# A minibinder on the acidic loops of a DUF2190 protein

The binder covers a patch of a DUF2190 family protein built mostly from loops, with a few strand residues among them. Aspartates and glutamates dominate this surface, interspersed with nonpolar side chains.

Target, possibly a single domain of the protein: MANTKAVHLESFEAAADLSAKQFYFVKLSANRTVNVPTAITDIPIGVLQNKPASGEAAEVMVIGRSKVSADETLTAGQLIGTSVDGQAALVEAGDTTVYRAGQVTIGAGAGEIAEAIINCVNLNVAP

Starting minibinder, 71 residues: DDINVTEAQVDGLTIAELETNLKKVVNAIDDARKTGTTYTQTGNDTVFTVATLIALKAAGNRALRKKMREA

Predicted structure:
């Protein structure tokens, strides 16, 4: 069977040392430049796929099935957005200020790696 | 430098205070991972493992979402 992961990857510049932030959500911090989110209301552009140092190329999955670093216990089917620090956190009913960026396909515990389908082009919640 | 985000303290914090404390926890995790050491809180020598800091961060992030829902 062909690879079932649909992937839209973009290359950005890392605004800071992101070598410890593989599989975190990232946001645009300047023109074609990304950094980790600093608030749950930040707008994720995608999930970091590599480990860039400051100024290096950041490979970001904007759409597709990606590994994600879990902020909390996640289970398959749950909707996720960014934590305060870029990990995947549960988005619940009433979280009207948090962008839904994906849906979990393989769960994990806090601090572990989960898997999710990511779509950071058609975010559902306006600030 | 003080980490004041514990499960017991979260209910008493404003959104802004919780955000500030969570940033400190994130910085502590990042520092501990880069140096390969635990984080020791200034002033009382309380030692936090990375695992403890991860749990505090997860609880704090969950509480932040709840406070924003209820605001």
């Amino acid at each position: 069977m062909a690879n079932t992961k649909a992937v839209h990857l973009e290359s950005f510049e890392a605004a800071a040392d992101l070598s410890a932030k593989q599989f975190y959500f990232v946001k645009l911090s300047a023109n074609r430049t990304v950094n980790v989110p600093t608030a749950i209301t930040d707008i994720p552009i995608g999930v970091l796929q590599n480990k860039p140092a400051s100024g290096e190329a950041a490979e970001v999955m904007v759409i597709g099935r990606s590994k994600v670093s879990a902020d909390e216990t996640l289970t398959a089917g749950q909707l996720i957005g960014t934590s305060v620090d870029g990990q995947a956190a549960l988005v619940e009913a009433g979280d009207t200020t948090v962008y839904r960026a994906g849906q979990v396909t393989i769960g994990a515990g806090a601090g572990e790696i989960a898997e999710a389908i990511i779509n950071c082009v058609n975010l559902n919640v306006a600030p | 430098d003080d980490i004041n985000v514990t499960e017991a303290q979260v209910d008493g914090l404003t959104i802004a205070e919780l955000e500030t404390n969570l940033k400190k926890v994130v910085n502590a995790i990042d520092d501990a991972r880069k140096t390969g050491t635990t984080y020791t809180q200034t002033g009382n020598d309380t030692v936090f493992t990375v695992a403890t800091l991860i749990a505090l961060k997860a609880a704090g992030n969950r509480a932040l979402r709840k406070k924003m829902r209820e605001a």

The binder meets the patch with its second and third helices. Each candidate below makes one or two swaps in the working design, the best so far, and is compared with it. All structures and binding effects here come from computation, not experiment.

## Salt bridges and the N-terminal loop

The first candidate combines K57->A and R62->N in helix 3. Binder K57 forms salt bridges with target D71 and D85 and a hydrogen bond with Q87, while binder R62 pairs with target E72. Predicted affinity is compromised, and no reliable bound arrangement emerges. Removing two positive charges that face acids is a plausible cause, though their shares cannot be separated.

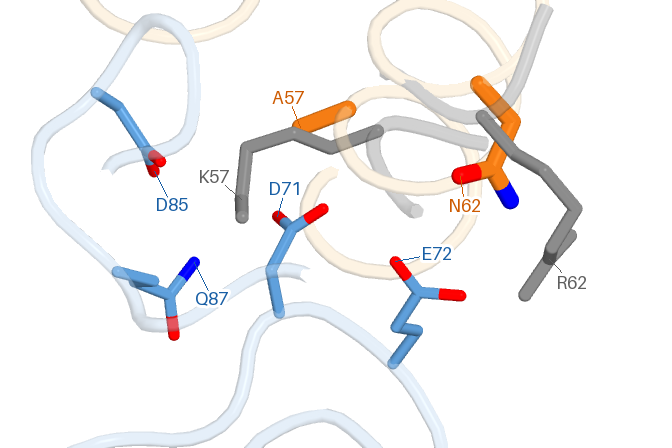
K57->A and R62->N near target D71, E72, D85 and Q87, with old side chains gray, new ones orange and target residues blue. Only one of the repeated predictions is pictured each time, with dashes for its possible hydrogen bonds; only those that persist from model to model count as bonds in the text.

V5->L lengthens a binder loop residue that has no lasting contact with the target. This swap boosts predicted binding and enters the working design. L5 makes no steady contact either. Elsewhere, binder I54 gains packing on target G111, while N61 and M68 give up some contacts. These shifts do not clearly explain the gain, which may be indirect.

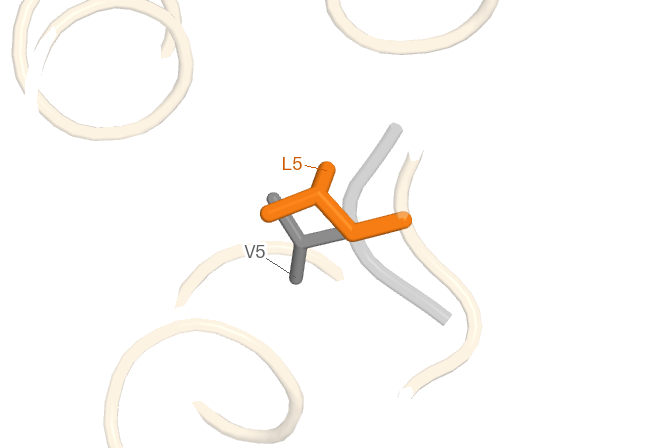
V5->L, with no target residue close enough to draw.

In helix 2, D30->Y replaces the salt-bridge partner of target K21. With it introduced, computed affinity falls sharply, and the binder has no dependable placement. Tyrosine is neutral and bulky, so it probably both forfeits the charge pair and fits the space poorly.

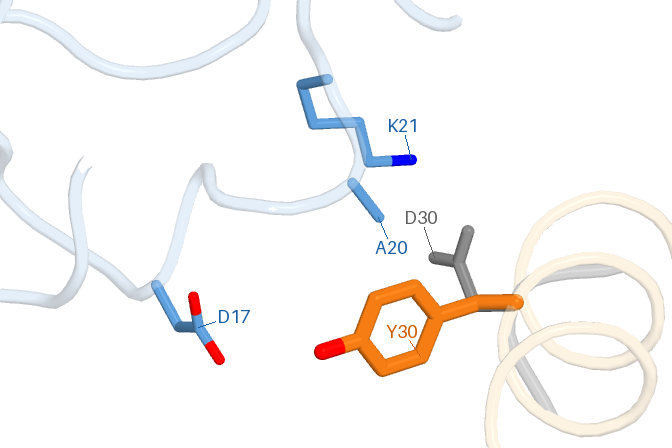
D30->Y laid onto the earlier design's pose, near target D17, A20 and K21.

## Along helix 3

The next candidate pairs N61->Y with R65->H. Binder N61 rests against target S83 and hydrogen-bonds to the backbone of V84. Binder R65 bridges to target E72 and D95, hydrogen-bonds to the L90 backbone and lies against I40. The modelled interface is likely much worse than the working design's, and its geometry is uncertain. Tyrosine may crowd a close backbone contact, and histidine lacks arginine's reach and dependable charge. Either could be responsible.

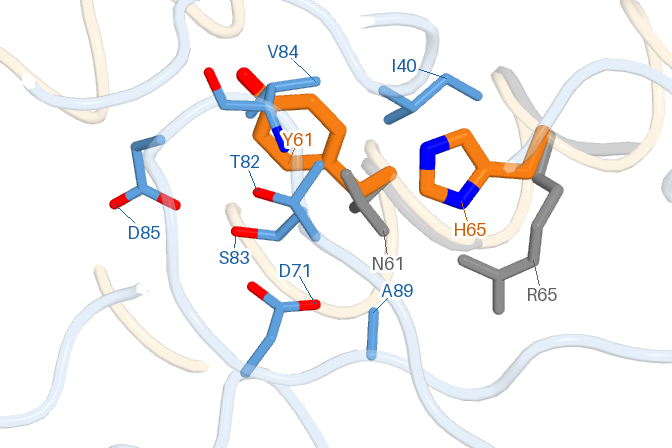
N61->Y and R65->H laid onto the earlier design's pose, near target I40, D71, S83, V84 and D85.

K57->A now comes alone, removing the lysine that engages target D71, D85 and Q87. It greatly weakens predicted binding, and the complex again has no well-defined structure. A methyl group can replace none of those polar interactions, so this lysine appears to be an anchor in its own right.

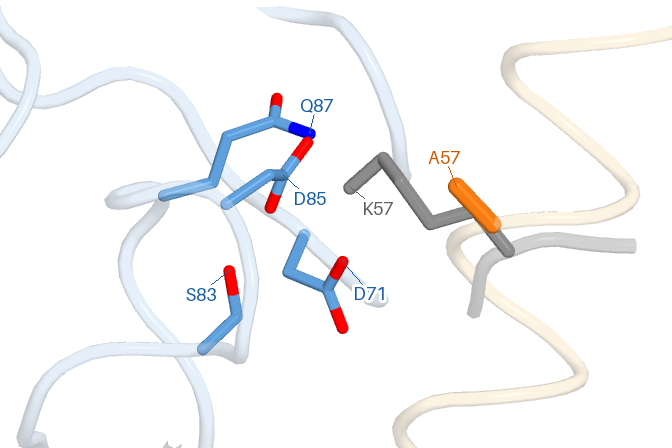
K57->A near target D71, S83, D85 and Q87.

R65->H returns alongside A58->K. Binder A58 sits against target E72, one of the two acids paired with R65. This candidate is expected to bind more loosely. K58 touches E72 without forming a salt bridge. H65 contacts target I40, D95 and V98 and hydrogen-bonds to D95, but the arginine's salt bridges and backbone bond are gone. Binder I54 also leaves target A110 and G111.

Neither swap can be blamed alone. Still, a defined complex survives with H65 here, which casts suspicion on Y61 in the earlier pair.

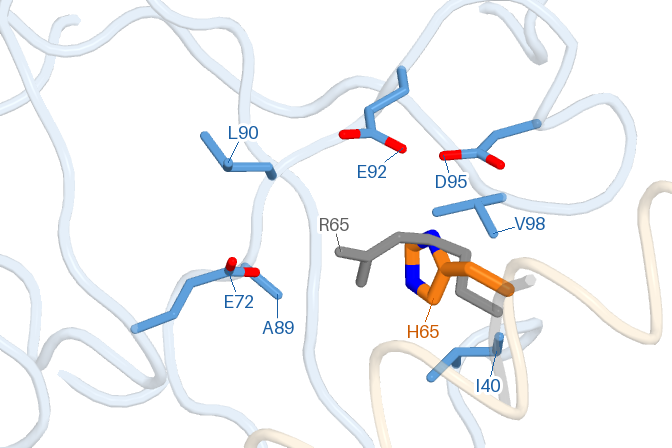
R65->H near target I40, E72, L90, E92, D95 and V98.

A58->G removes the methyl group that lies against target E72. Predicted affinity improves, and the swap is kept. G58 only grazes target D71, but binder K57 now packs against target V84, and R62 against E72. Binder R33 also comes near the like charge of target K21. Glycine usually costs helix stability, yet here the extra room may let neighboring side chains settle closer.

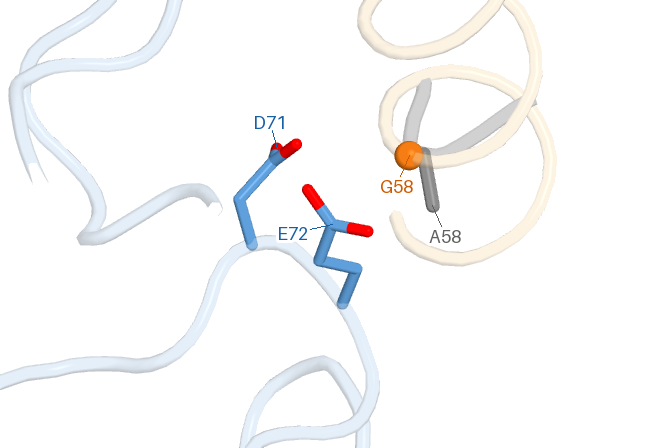
A58->G near target D71 and E72.

## Helix 2 and the end of helix 3

D30->E adds one methylene to the binder acid paired with target K21. In this binder, the swap greatly reduces predicted binding. E30 keeps the salt bridge, but binder R33 moves away from K21 and loses a hydrogen bond to target Y24. Taken with the tyrosine result, this suggests that position 30 needs a short side chain and that charge alone is insufficient.

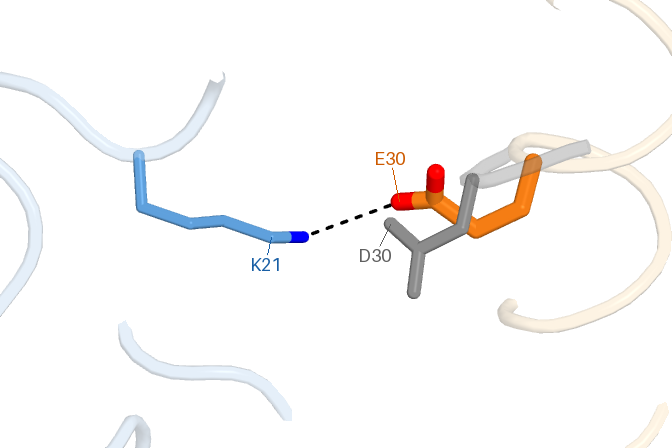
D30->E beside target K21.

Near the binder's C terminus, R69->V replaces an arginine that bridges to target E92 and D95 and lies against G94. Computed affinity falls. V69 touches G94 and D95 but cannot pair with either acid, and binder R65 loses its packing on target L90. Nonpolar contact seems a poor substitute for charge on this loop.

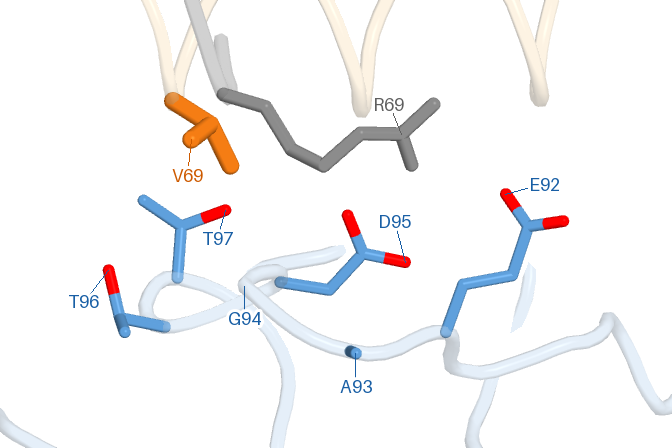
R69->V near target E92, A93, G94, D95 and T97.

L22->E changes the helix 2 leucine that rests on target V84. The predicted interface is likely far poorer than that of the working design. E22 still touches V84, and binder M68 even gains contact with target T41. The probable cost is chemical: a carboxylate gives up water to sit against a valine that offers no polar partner.

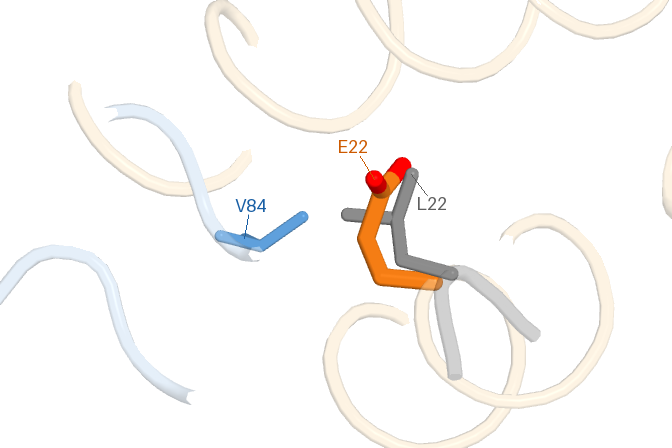
L22->E beside target V84.

L64->F enlarges the binder residue lying against target I40. The swap severely weakens modelled binding, leaving no trustworthy picture of the complex. Both side chains are hydrophobic, so shape is the likely difficulty, with a rigid ring unable to fit where leucine does.

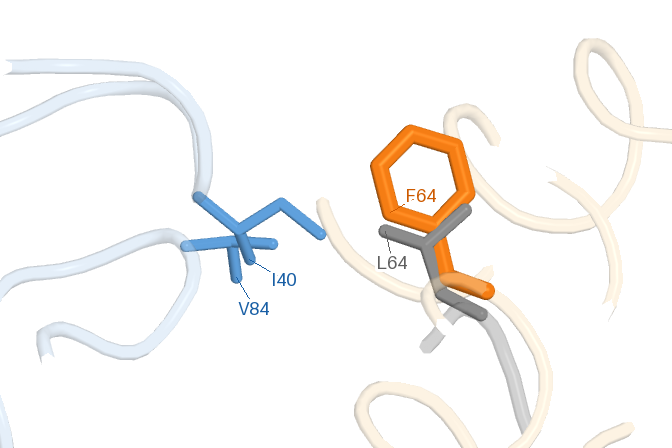
L64->F near target I40 and V84.

Another candidate joins R33->K with G60->A. Binder R33 hydrogen-bonds to target Y24 and lies near K21, while binder G60 has no persistent target contact. The pair is predicted to bind much more loosely. K33 only brushes target A20 and Y24, A60 finds no steady partner, and binder R62 loses its packing on target E72. The missing hydrogen bond may matter, but so may the methyl group added to helix 3.

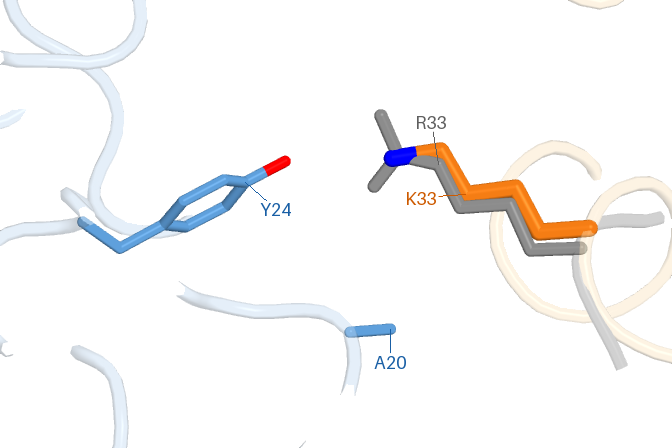
R33->K near target A20 and Y24.

R33->P alters only the arginine, with its bond to target Y24 and its proximity to K21. Expected affinity is badly compromised. P33 holds no contact with the target, and binder K57 and R65 lose packing on target V84 and L90, respectively. Proline cannot supply the hydrogen bond and may also distort helix 2.

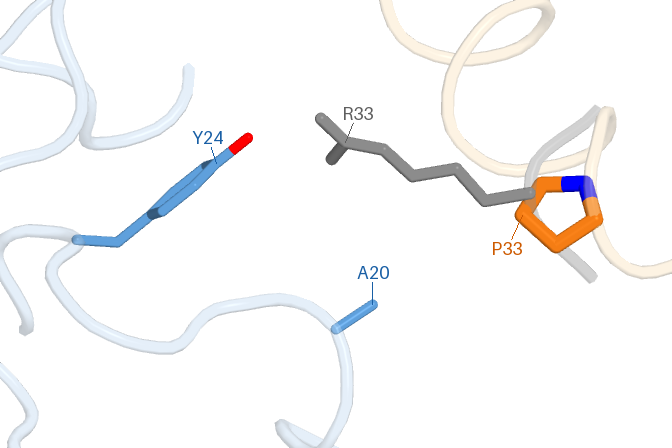
R33->P near target A20 and Y24.

## The binder's strands and basic side chains

Q41->N and D45->T lie in the binder's first and second strands, and neither original residue has a stable target contact. Together they boost predicted binding, and both join the working design. The new residues also lack steady contacts, so the interface offers no explanation. Threonine suits strands, and losing an acid could help near an acidic target, but neither swap is tested separately.

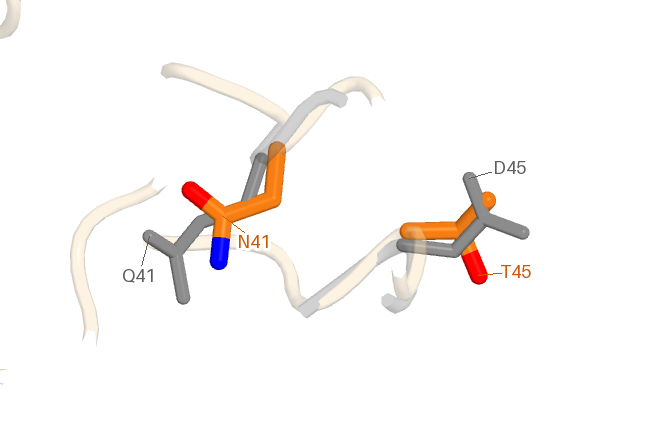
Q41->N and D45->T, with no target residue near enough to show.

K57->R changes the shape of the positive group serving target D71, D85 and Q87, on a side chain that also packs against V84 and D85. Computed affinity falls steeply. R57 keeps both salt bridges and the hydrogen bond but loses the packing. Binder N61 gains a bond to target D71, while R33 loses its bond to Y24 and R65 its packing on L90. Given the alanine result, this site seems to need lysine's slender shape as well as its charge.

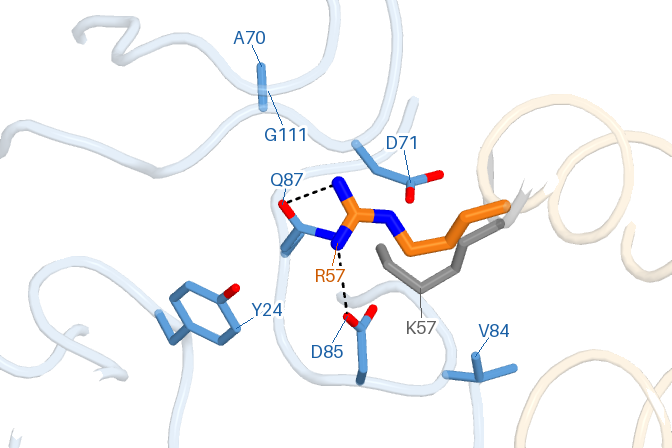
K57->R near target D71, V84, D85 and Q87.

R69->Y puts an aromatic ring in place of the arginine paired with target E92 and D95. The modelled interface is likely worse than the working design's. Y69 simply rests on D95. Binder R65 gains contact with target A89 but loses its own bridges to E92 and D95. Valine and tyrosine differ widely in size, so their shared lack of charge is the likeliest explanation.

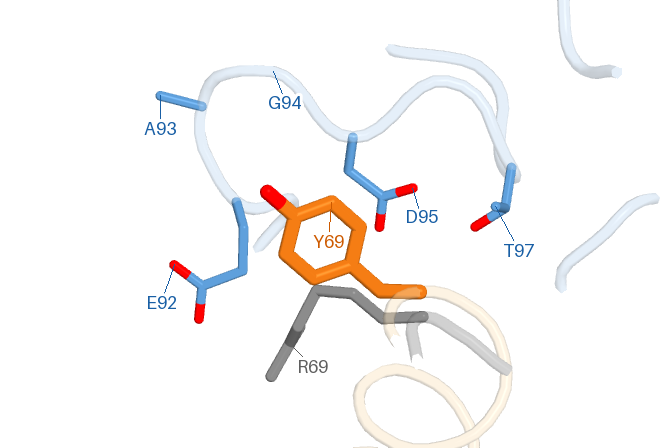
R69->Y near target E92, G94, D95 and T97.

R33->E reverses the charge of the binder residue that sits near target K21 and bonds to Y24. It strongly weakens predicted binding. E33 forms no bridge to K21 and merely skims target A20, while binder R65 loses its bridges to target E92 and D95. Across the replacements at position 33, arginine's bond to Y24 appears to be worth more than relief from a nearby like charge.

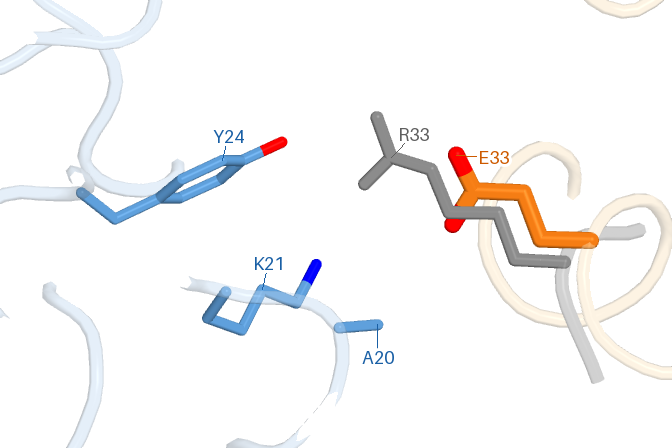
R33->E near target A20, K21 and Y24.

R62->K and L64->N alter the binder's salt bridge to target E72 and its nonpolar contact with I40. This candidate is expected to bind far more loosely, and its position on the target is unresolved. Lysine preserves the charge, while asparagine is shorter and more polar than leucine. A poor match to I40 is therefore plausible, although the lysine may contribute too.

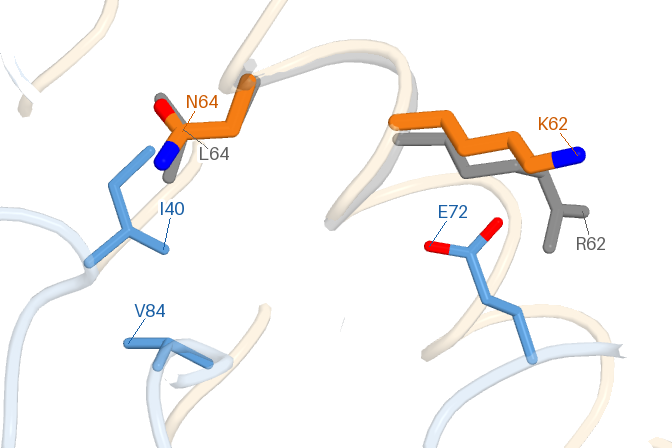
R62->K and L64->N near target I40, E72 and V84.

## The whole interface

The best design carries V5->L, Q41->N, D45->T and A58->G. It is predicted to bind far better than the starting binder, with a confidently modelled interface.

Final design: DDINLTEAQVDGLTIAELETNLKKVVNAIDDARKTGTTYTNTGNTTVFTVATLIALKGAGNRALRKKMREA

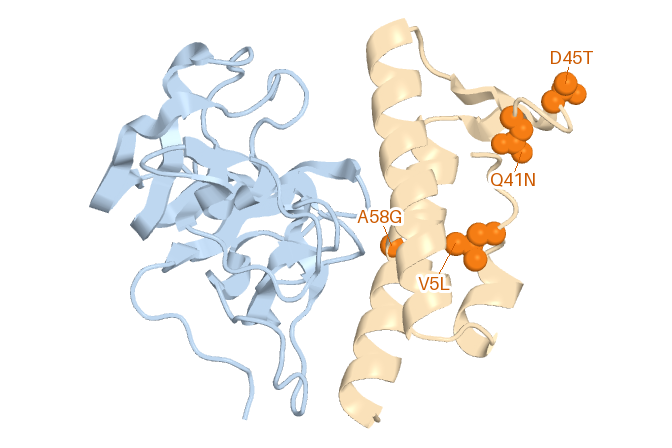
The final complex, with the target pale blue, the binder pale orange and side chains that differ from the start as orange spheres.

The predictions favor a positively charged helix 3 laid along the target's acids. Binder position 57 calls for lysine, facing target D71, D85 and Q87, and position 69 for arginine, facing E92 and D95. R62, R65 and N61 add salt bridges and backbone hydrogen bonds, though they are changed only in paired swaps. Glycine is preferred to alanine at 58.

On the flanks, the models favor binder leucines at 22 and 64 against target V84 and I40, a short acid at 30 for target K21, and arginine at 33 for target Y24. They disfavor neutral residues at 57 or 69, an acid against V84, and aromatic bulk at 30 or 64. Even the charge-preserving swaps D30->E and K57->R are costly in these models, so the favored binder matches this surface in side-chain length and shape as well as charge.